A leucine on one of the target's strands sits where the framework, CDR2 and CDR3 of a nanobody meet. The target is an antirepressor protein ant N-terminal domain-containing protein from Chloroflexota, and the binder is a 118-residue nanobody, numbered sequentially along the chain shown. All structures and changes in binding described here are computed, not measured at the bench.

Target sequence: MSEKTKALVPVEQKQVVFYEDEVTAVLVEQTGKLEVYVPIRPICELLGVNWPSQYRRINRDPVLSNKLTGVVVTTTPDPITGGGGPQTTRCLPLDYLNGWLFGIR

Starting binder: QVQLQESGGGLVQAGGSLRLSCAASGTTRIFQAMGWYRQAPGKERELVAGIIVLGLTYYADSVKSRFTISRDNAKNTVYLQMNSLKPEDTAVYYCAAAYRLGGEFSYWGQGTQVTVSS

Folding the sequences together gives this model.
């Protein structure tokens, strides 16, 4: 059984346009408050940057590290493995995404 | 200053429909989130439906499949289509909006009464 005790569970997931590309966004509702999270690794892949390096950079940043969040995101089945389904995924809130992006070299 | 004005409330028979509208004025900025809360007598205010600028939506379990939220970003206007209304939907409905996600809504309308008779 995976360790998902702190992962947020979204109320909706959608492909949305972000800077003219499609990305996954998930909506979380907690106590009447709405927050949008975006998985980070797909953004790294879109931009051609190294995910492990960006993950370390985010964890060094005192603001971004506090906002890095595990969210259950449903992935498209892999044609080879047949996998997919809900997986805890590292995400940032949408409002913090630009702060991360402006730091990419 | 930013003002939210609800319209479309009223009295309707059970099983009927209403469409609520909420128009924002006093701003040229697009809200990141807009939504509808309701408060029935003796109850806490609850988020009924929400929509963000990216098109993602939220519905409370009690209204799923019966209510549809939508927005017109060009007009900074949010709508709530309420179908198959029940007496339990009777409440004051408030429009709410925010420029930032993840926190409390910053702007609120005055509310519009919806009454569903049996």
């Amino acid at each position: 059984m995976s360790e998902k005790t702190k992962a947020l569970v979204p109320v909706e997931q959608k492909q949305v346009v972000f800077y003219e590309d499609e990305v996954t966004a998930v909506l979380v509702e907690q106590t009447g408050k709405l927050e949008v999270y975006v998985p980070i690794r797909p953004i790294c892949e879109l931009l051609g940057v190294n995910w492990p390096s960006q993950y370390r950079r985010i964890n060094r940043d005192p603001v971004l590290s506090n906002k890095l969040t595990g969210v259950v995101v449903t992935t498209t089945p892999d044609p080879i493995t047949g996998g997919g389904g809900p997986q805890t995924t590292r995400c940032l809130p949408l409002d913090y995404l630009n702060g991360w992006l402006f730091g990419i070299r | 200053q930013v003002q939210l004005q609800e319209s479309g409330g009223g009295l309707v028979q059970a099983g009927g429909s209403l469409r609520l509208s909420c128009a924002a004025s006093g701003t040229t900025r697009i809200f990141q989130a807009m939504g509808w809360y309701r408060q029935a007598p003796g109850k806490e205010r609850e988020l009924v439906a929400g929509i963000i600028v990216l098109g993602l939506t939220y519905y409370a379990d009690s209204v799923k499949s019966r209510f549809t939220i939508s927005r017109d970003n060009a007009k900074n206007t949010v709508y709530l289509q309420m179908n198959s209304l029940k007496p339990e939907d009777t409440a004051v409905y408030y429009c709410a909006a925010a420029y930032r996600l993840g926190g409390e809504f910053s702007y609120w309308g005055q509310g519009t009464q919806v009454t569903v008779s049996s």

That leucine is target L34. Binder L47 and Y58 rest against it, and binder G102 hydrogen-bonds to it, backbone to backbone. The binder's CDR2 lies across the strands carrying target E12, K14, L27 and V36, while L101 of CDR3 reaches toward target L94 and D95 in a helix. This design is the first running best.

Round 1 sets G103Q against the running best, and the predicted advantage goes to the running best by a wide margin. The CDR3 glycine only grazes target K33, and with glutamine there the binder cannot be placed reliably. So faint a contact does not explain the loss.

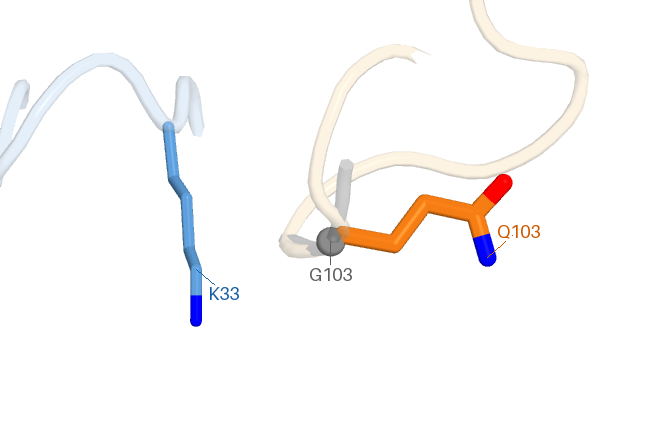
G103Q near target K33, with the old side chain gray, the new one orange and the target's residues blue. In every panel, a dashed line is a polar contact in that particular model; the text goes by what most predictions agree on, which may be fewer bonds.

In round 2, the binder with T57I should bind more avidly than the running best. In CDR2, threonine hydrogen-bonds to target E12 through both backbone and side chain, whereas isoleucine keeps only the backbone bond. The hydroxyl is apparently dispensable, and isoleucine's preference for an extended backbone may help hold this stretch in place. T57I is carried forward.

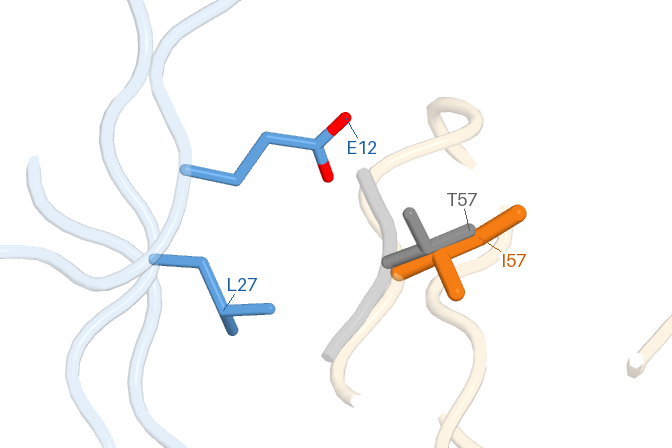
T57I with target E12 and L27.

Round 3 brings Y58S/G103E/E104P, and there is reason to expect much weaker binding. Binder Y58 had covered target V11, E29 and L34, while binder E104 and, faintly, G103 met target K33. The variant has no dependable pose. Serine removes a broad ring and proline constrains the CDR3 backbone, but the effects cannot be separated here.

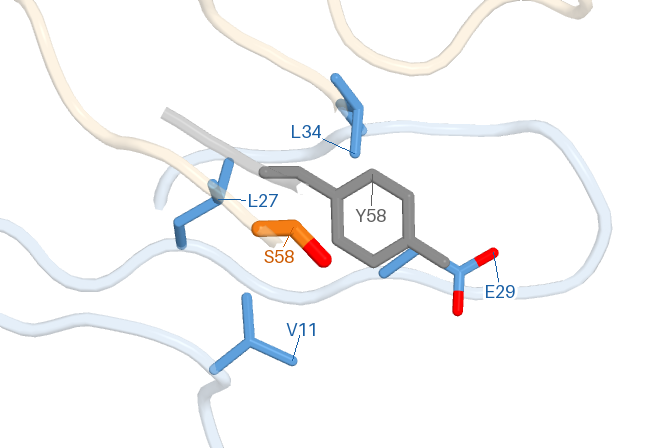
Y58S with target V11, L27, E29 and L34.

In round 4, G50T is predicted to be a strongly affinity-reducing change. This CDR2 glycine just brushes target L34, and the threonine variant yields no trustworthy complex. A branched side chain may not fit so near the place where binder L47 and Y58 gather around that leucine.

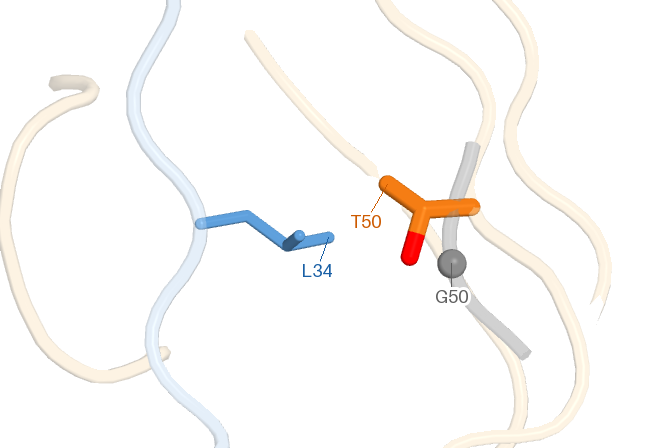
G50T beside target L34.

For round 5 the mutation is Y58N, and the computed verdict is highly destabilizing for binding. The tyrosine that lay over target V11, E29 and L34 now changes alone, and the binder's placement becomes uncertain. Asparagine is short and polar, so it probably cannot cover the valine and leucine as an aromatic ring does.

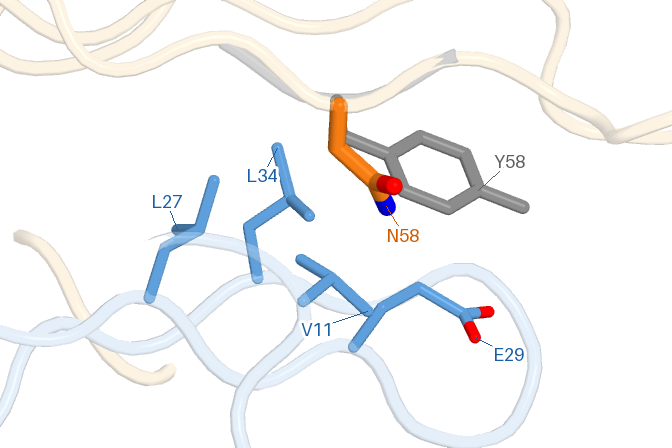
Y58N laid onto the earlier design's pose, with target V11, L27, E29 and L34.

In round 6, predicted binding after L56F is tentatively improved. The binder's leucine touched target E12, K14, L27 and V36; phenylalanine keeps these and adds A25 and V26. Nearby, binder L54 gains a backbone hydrogen bond to target K14, while binder I52 loses touch with target V36. The larger, flat ring seems to fill this largely nonpolar patch more completely. L56F joins T57I in the running best.

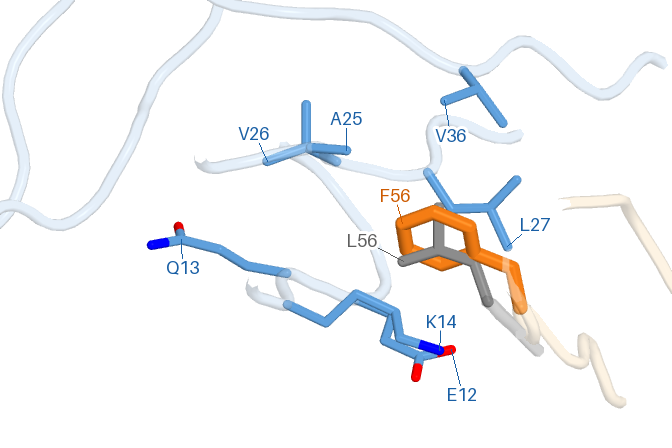
L56F with target E12, Q13, K14, A25, V26, L27 and V36.

Round 7 compares Y58R/L101I/G102A with the running best, which holds a large predicted advantage. Beforehand, binder Y58 met target E29 and L34, binder L101 lay against target E35 and V36 with a backbone bond to D95, and binder G102 paired with the backbone of target L34. No credible arrangement emerges afterward. The new charge, the altered branching and the added methyl could each contribute.

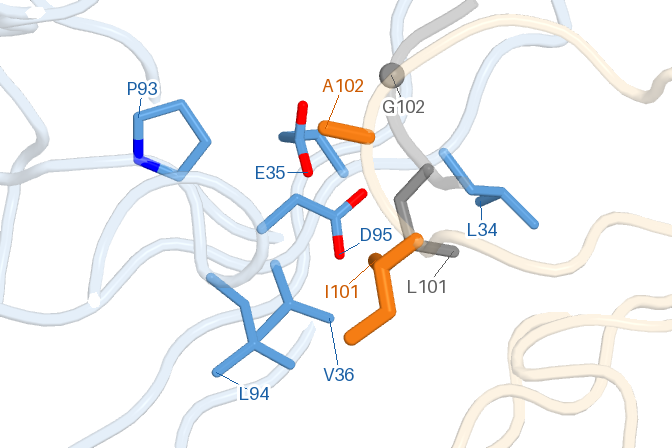
L101I/G102A laid onto the earlier design's pose, with target L34, E35, V36, P93, L94 and D95.

In round 8, the binder with F105D is expected to bind less avidly than the running best. The phenylalanine only skimmed target L34, and aspartate finds no lasting partner. Elsewhere in CDR3, R100 gains packing and a salt bridge with target D95, but G102 loses its backbone bond to target L34 and E104 its salt bridge to target K33. This suggests that the ring supports the shape of the loop, and that a new ion pair does not make up for disturbing it.

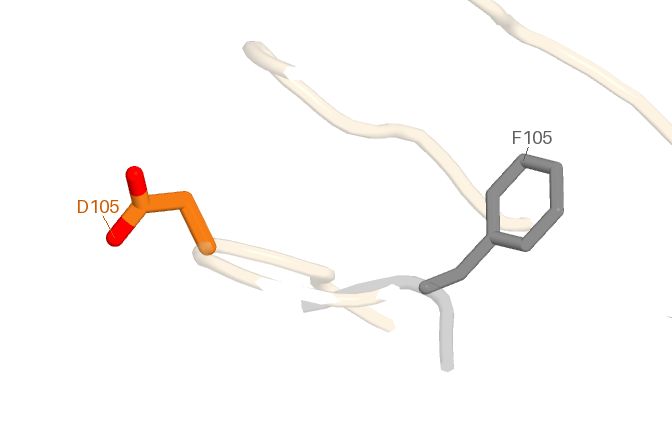
F105D with the old binder laid onto the new pose, and no target residue close enough to draw.

Round 9 introduces G50S/L54G/G103S, which can be expected to make binding far weaker. Binder L54 had nestled against target V16 and L94, with its backbone bonded to K14, while the glycines lightly touched target L34 and K33. The variant cannot be positioned with confidence. Losing the leucine's nonpolar bridge between strand and helix is a plausible cause, though either serine could also be responsible.

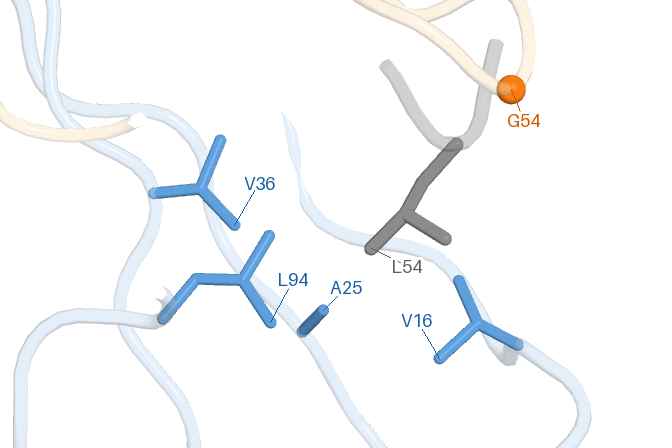
L54G laid onto the earlier design's pose, with target V16, A25, V36 and L94.

In round 10, I52V/R100L/G103E is modelled as an affinity-enhancing change. At binder position 52, the shorter valine keeps contact with target L34 and gives up L27. Binder L100 is as marginal against target D95 as the arginine was, and binder E103, like the glycine, hardly reaches target K33. Binder E104 also loses its salt bridge to that lysine.

These contacts do not explain the gain, and no single mutation can take the credit. The result does show that binder position 103 need not be glycine, at least in this company. All three mutations are carried forward.

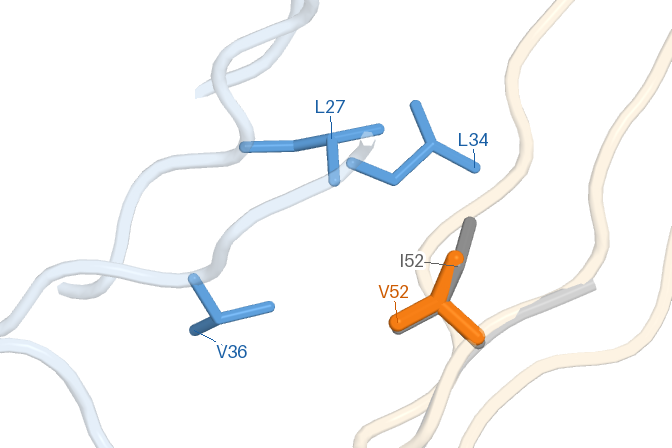
I52V with target L27, L34 and V36.

The mutation in round 11 is L101F, and the predicted verdict is severely destabilizing for binding. Leucine lay against target E35 and V36 on the strand; phenylalanine instead leans on target L94 and D95 in the helix, keeping the backbone bond to D95. Over in CDR2, binder I57 loses its backbone bond to target E12. The ring may be too bulky for the leucine's place and so shift the binder as a whole.

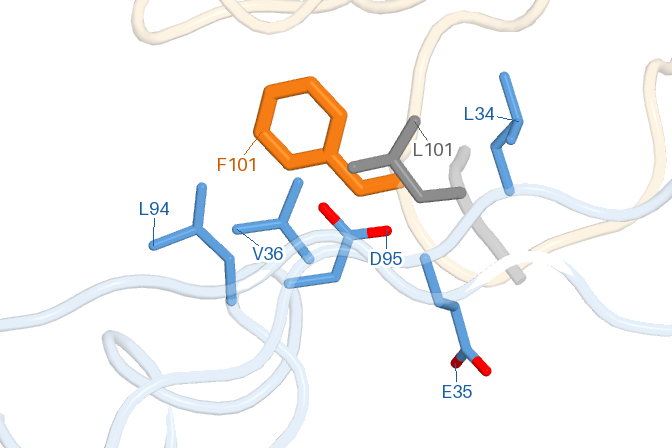
L101F with target L34, E35, V36, L94 and D95.

In round 12, computed binding after Y58R appears sharply reduced. The tyrosine spanned target V11, E29 and L34, and the arginine variant settles into no convincing pose. Arginine might seem a natural partner for the glutamate, but the valine and leucine probably favor a ring over a flexible, charged chain.

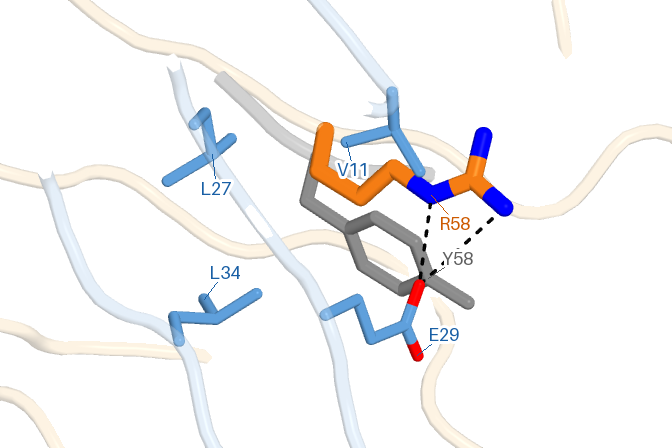
Y58R with target V11, L27, E29 and L34.

Round 13 pits F56Y against the running best, and the prediction heavily favors the running best. Phenylalanine sat among target E12, K14, A25, V26, L27 and V36, and with tyrosine the complex is no longer well defined. The only addition is a hydroxyl, which may be crowded here or cut off from water without a hydrogen-bond partner.

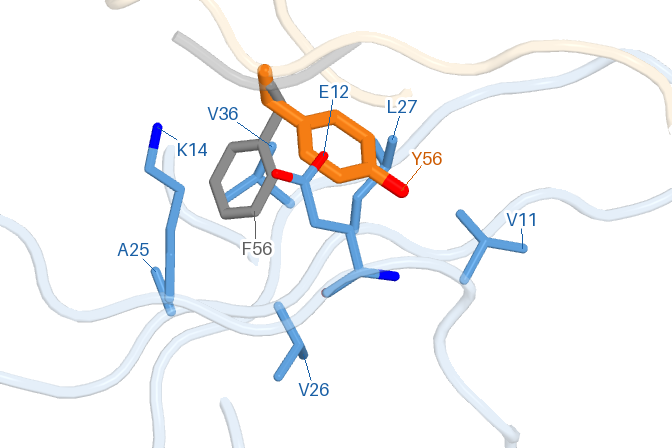
F56Y laid onto the earlier design's pose, with target V11, E12, K14, A25, V26, L27 and V36.

In round 14, the binder with G55F/F56L/Y58R is predicted to bind far less avidly than the running best. Binder G55 had a backbone bond to target K14, and the rings of binder F56 and Y58 covered the strands around target L27 and L34. The variant's pose is too uncertain to read. Y58R alone is already very costly, so little can be learned about its companions.

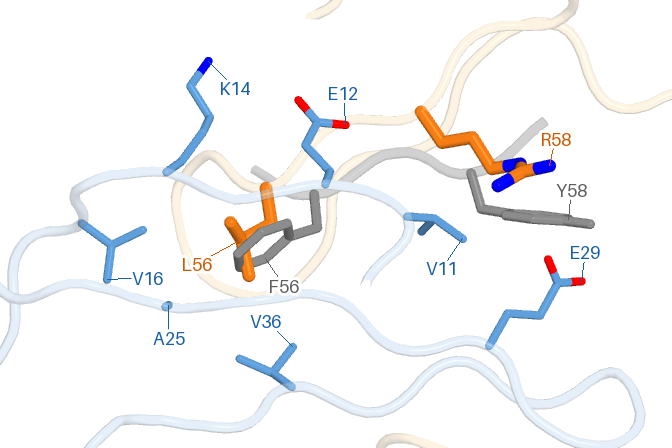
F56L/Y58R with target V11, E12, K14, V16, A25, E29 and V36.

Round 15 takes F56L alone, and there is reason to expect weaker binding. Leucine retains most of the ring's neighbors but no longer reaches target V26. Binder V52 picks up target V36 and binder L101 picks up target L94, yet the backbone bonds from binder L54 to target K14 and from binder L101 to target D95 disappear. This mirrors round 6, supporting the idea that phenylalanine both fills the patch and helps seat the adjacent backbone.

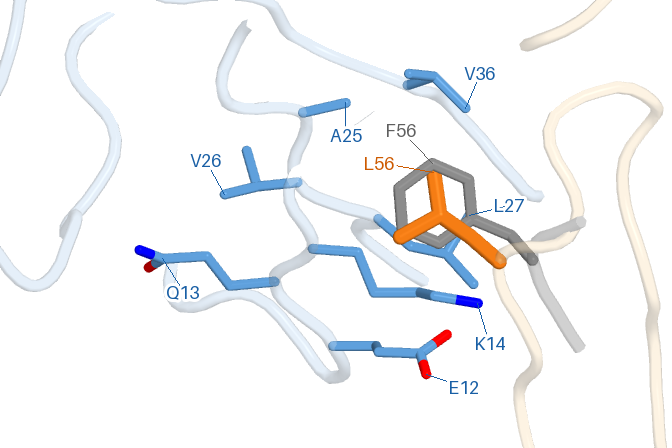
F56L with target E12, Q13, K14, A25, V26, L27 and V36.

In round 16, V52T/F56L/Y58S is computed to reduce affinity greatly. Binder V52 and Y58 both touched target L34, and binder F56 covered the patch around target L27. No reliable placement remains. Putting hydroxyls beside the target leucine while removing both rings probably sacrifices too much nonpolar contact, though each mutation's share is unknown.

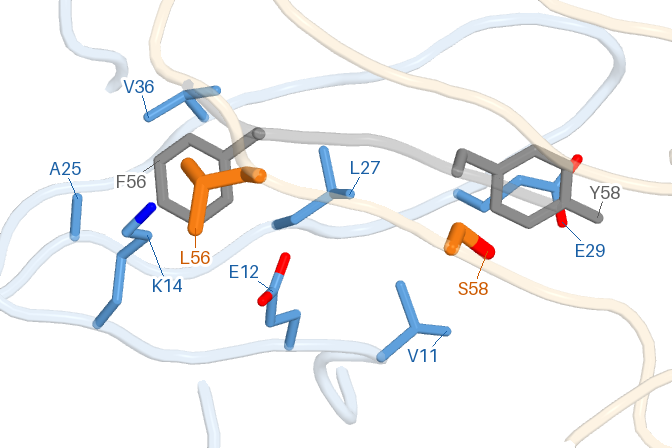
F56L/Y58S with target V11, E12, K14, A25, L27, E29 and V36.

For round 17 the mutation is G55P, and the modelled verdict is strongly destabilizing for binding. Proline keeps the glycine's backbone bond to target K14, but binder L54 loses its own bond to that lysine, and binder I57 loses its bond to target E12. Proline permits far fewer backbone angles than glycine, so it likely pulls its neighbors out of alignment.

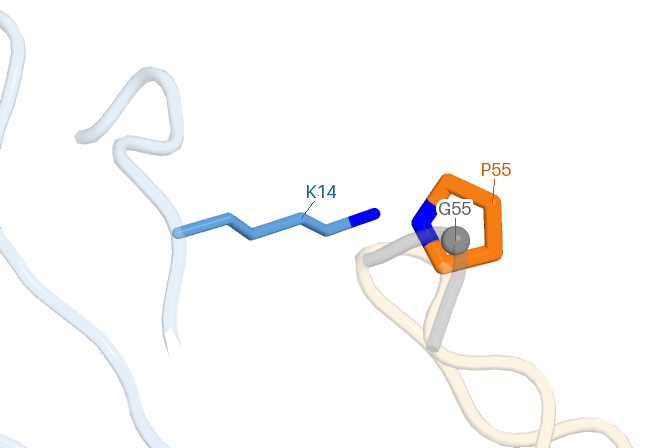
G55P beside target K14.

The best design overall is the one from round 10, carrying I52V/L56F/T57I/R100L/G103E. It is predicted to bind far better than the starting binder, and its interface is modelled with confidence.

Final binder: QVQLQESGGGLVQAGGSLRLSCAASGTTRIFQAMGWYRQAPGKERELVAGIVVLGFIYYADSVKSRFTISRDNAKNTVYLQMNSLKPEDTAVYYCAAAYLLGEEFSYWGQGTQVTVSS

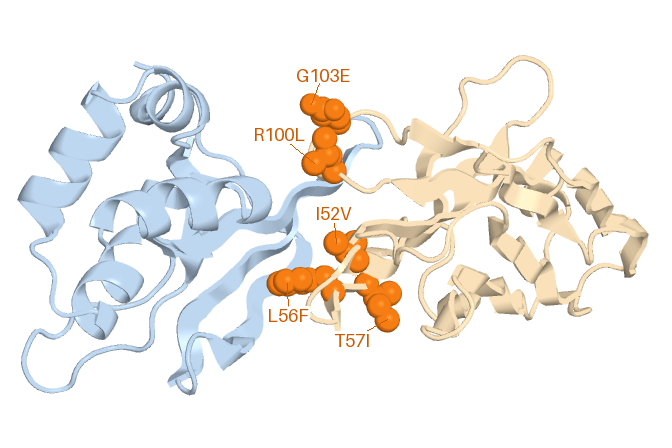
The whole final complex, with the target pale blue, the binder pale orange and the side chains that differ from the start as orange spheres.

What the predictions favor against this target is nonpolar cover for its strands, held in register by backbone hydrogen bonds. CDR2 carries much of the interface. Binder position 56 does best with phenylalanine over target A25, V26, L27 and V36, and position 58 with tyrosine over target V11, E29 and L34. Binder L54, G55 and I57 supply backbone bonds to target K14 and E12, with isoleucine preferred to threonine at 57.

In CDR3, the predictions favor leucine at 101 against target E35 and V36, an intact backbone bond from G102 to target L34, and phenylalanine over aspartate at 105. Binder V52, L100 and E103 are supported only as a set. Binder Y37 and L47 meet target G32, and binder Q32 hydrogen-bonds to target D95, but these positions remain untested.

The changes to avoid in the binder, by the same predictions, are small polar residues or arginine at 58, tyrosine or a return to leucine at 56, threonine at 50, proline at 55, phenylalanine at 101 and glutamine at 103. A new contact is unlikely to pay if it costs the backbone bonds to target E12, K14 or L34.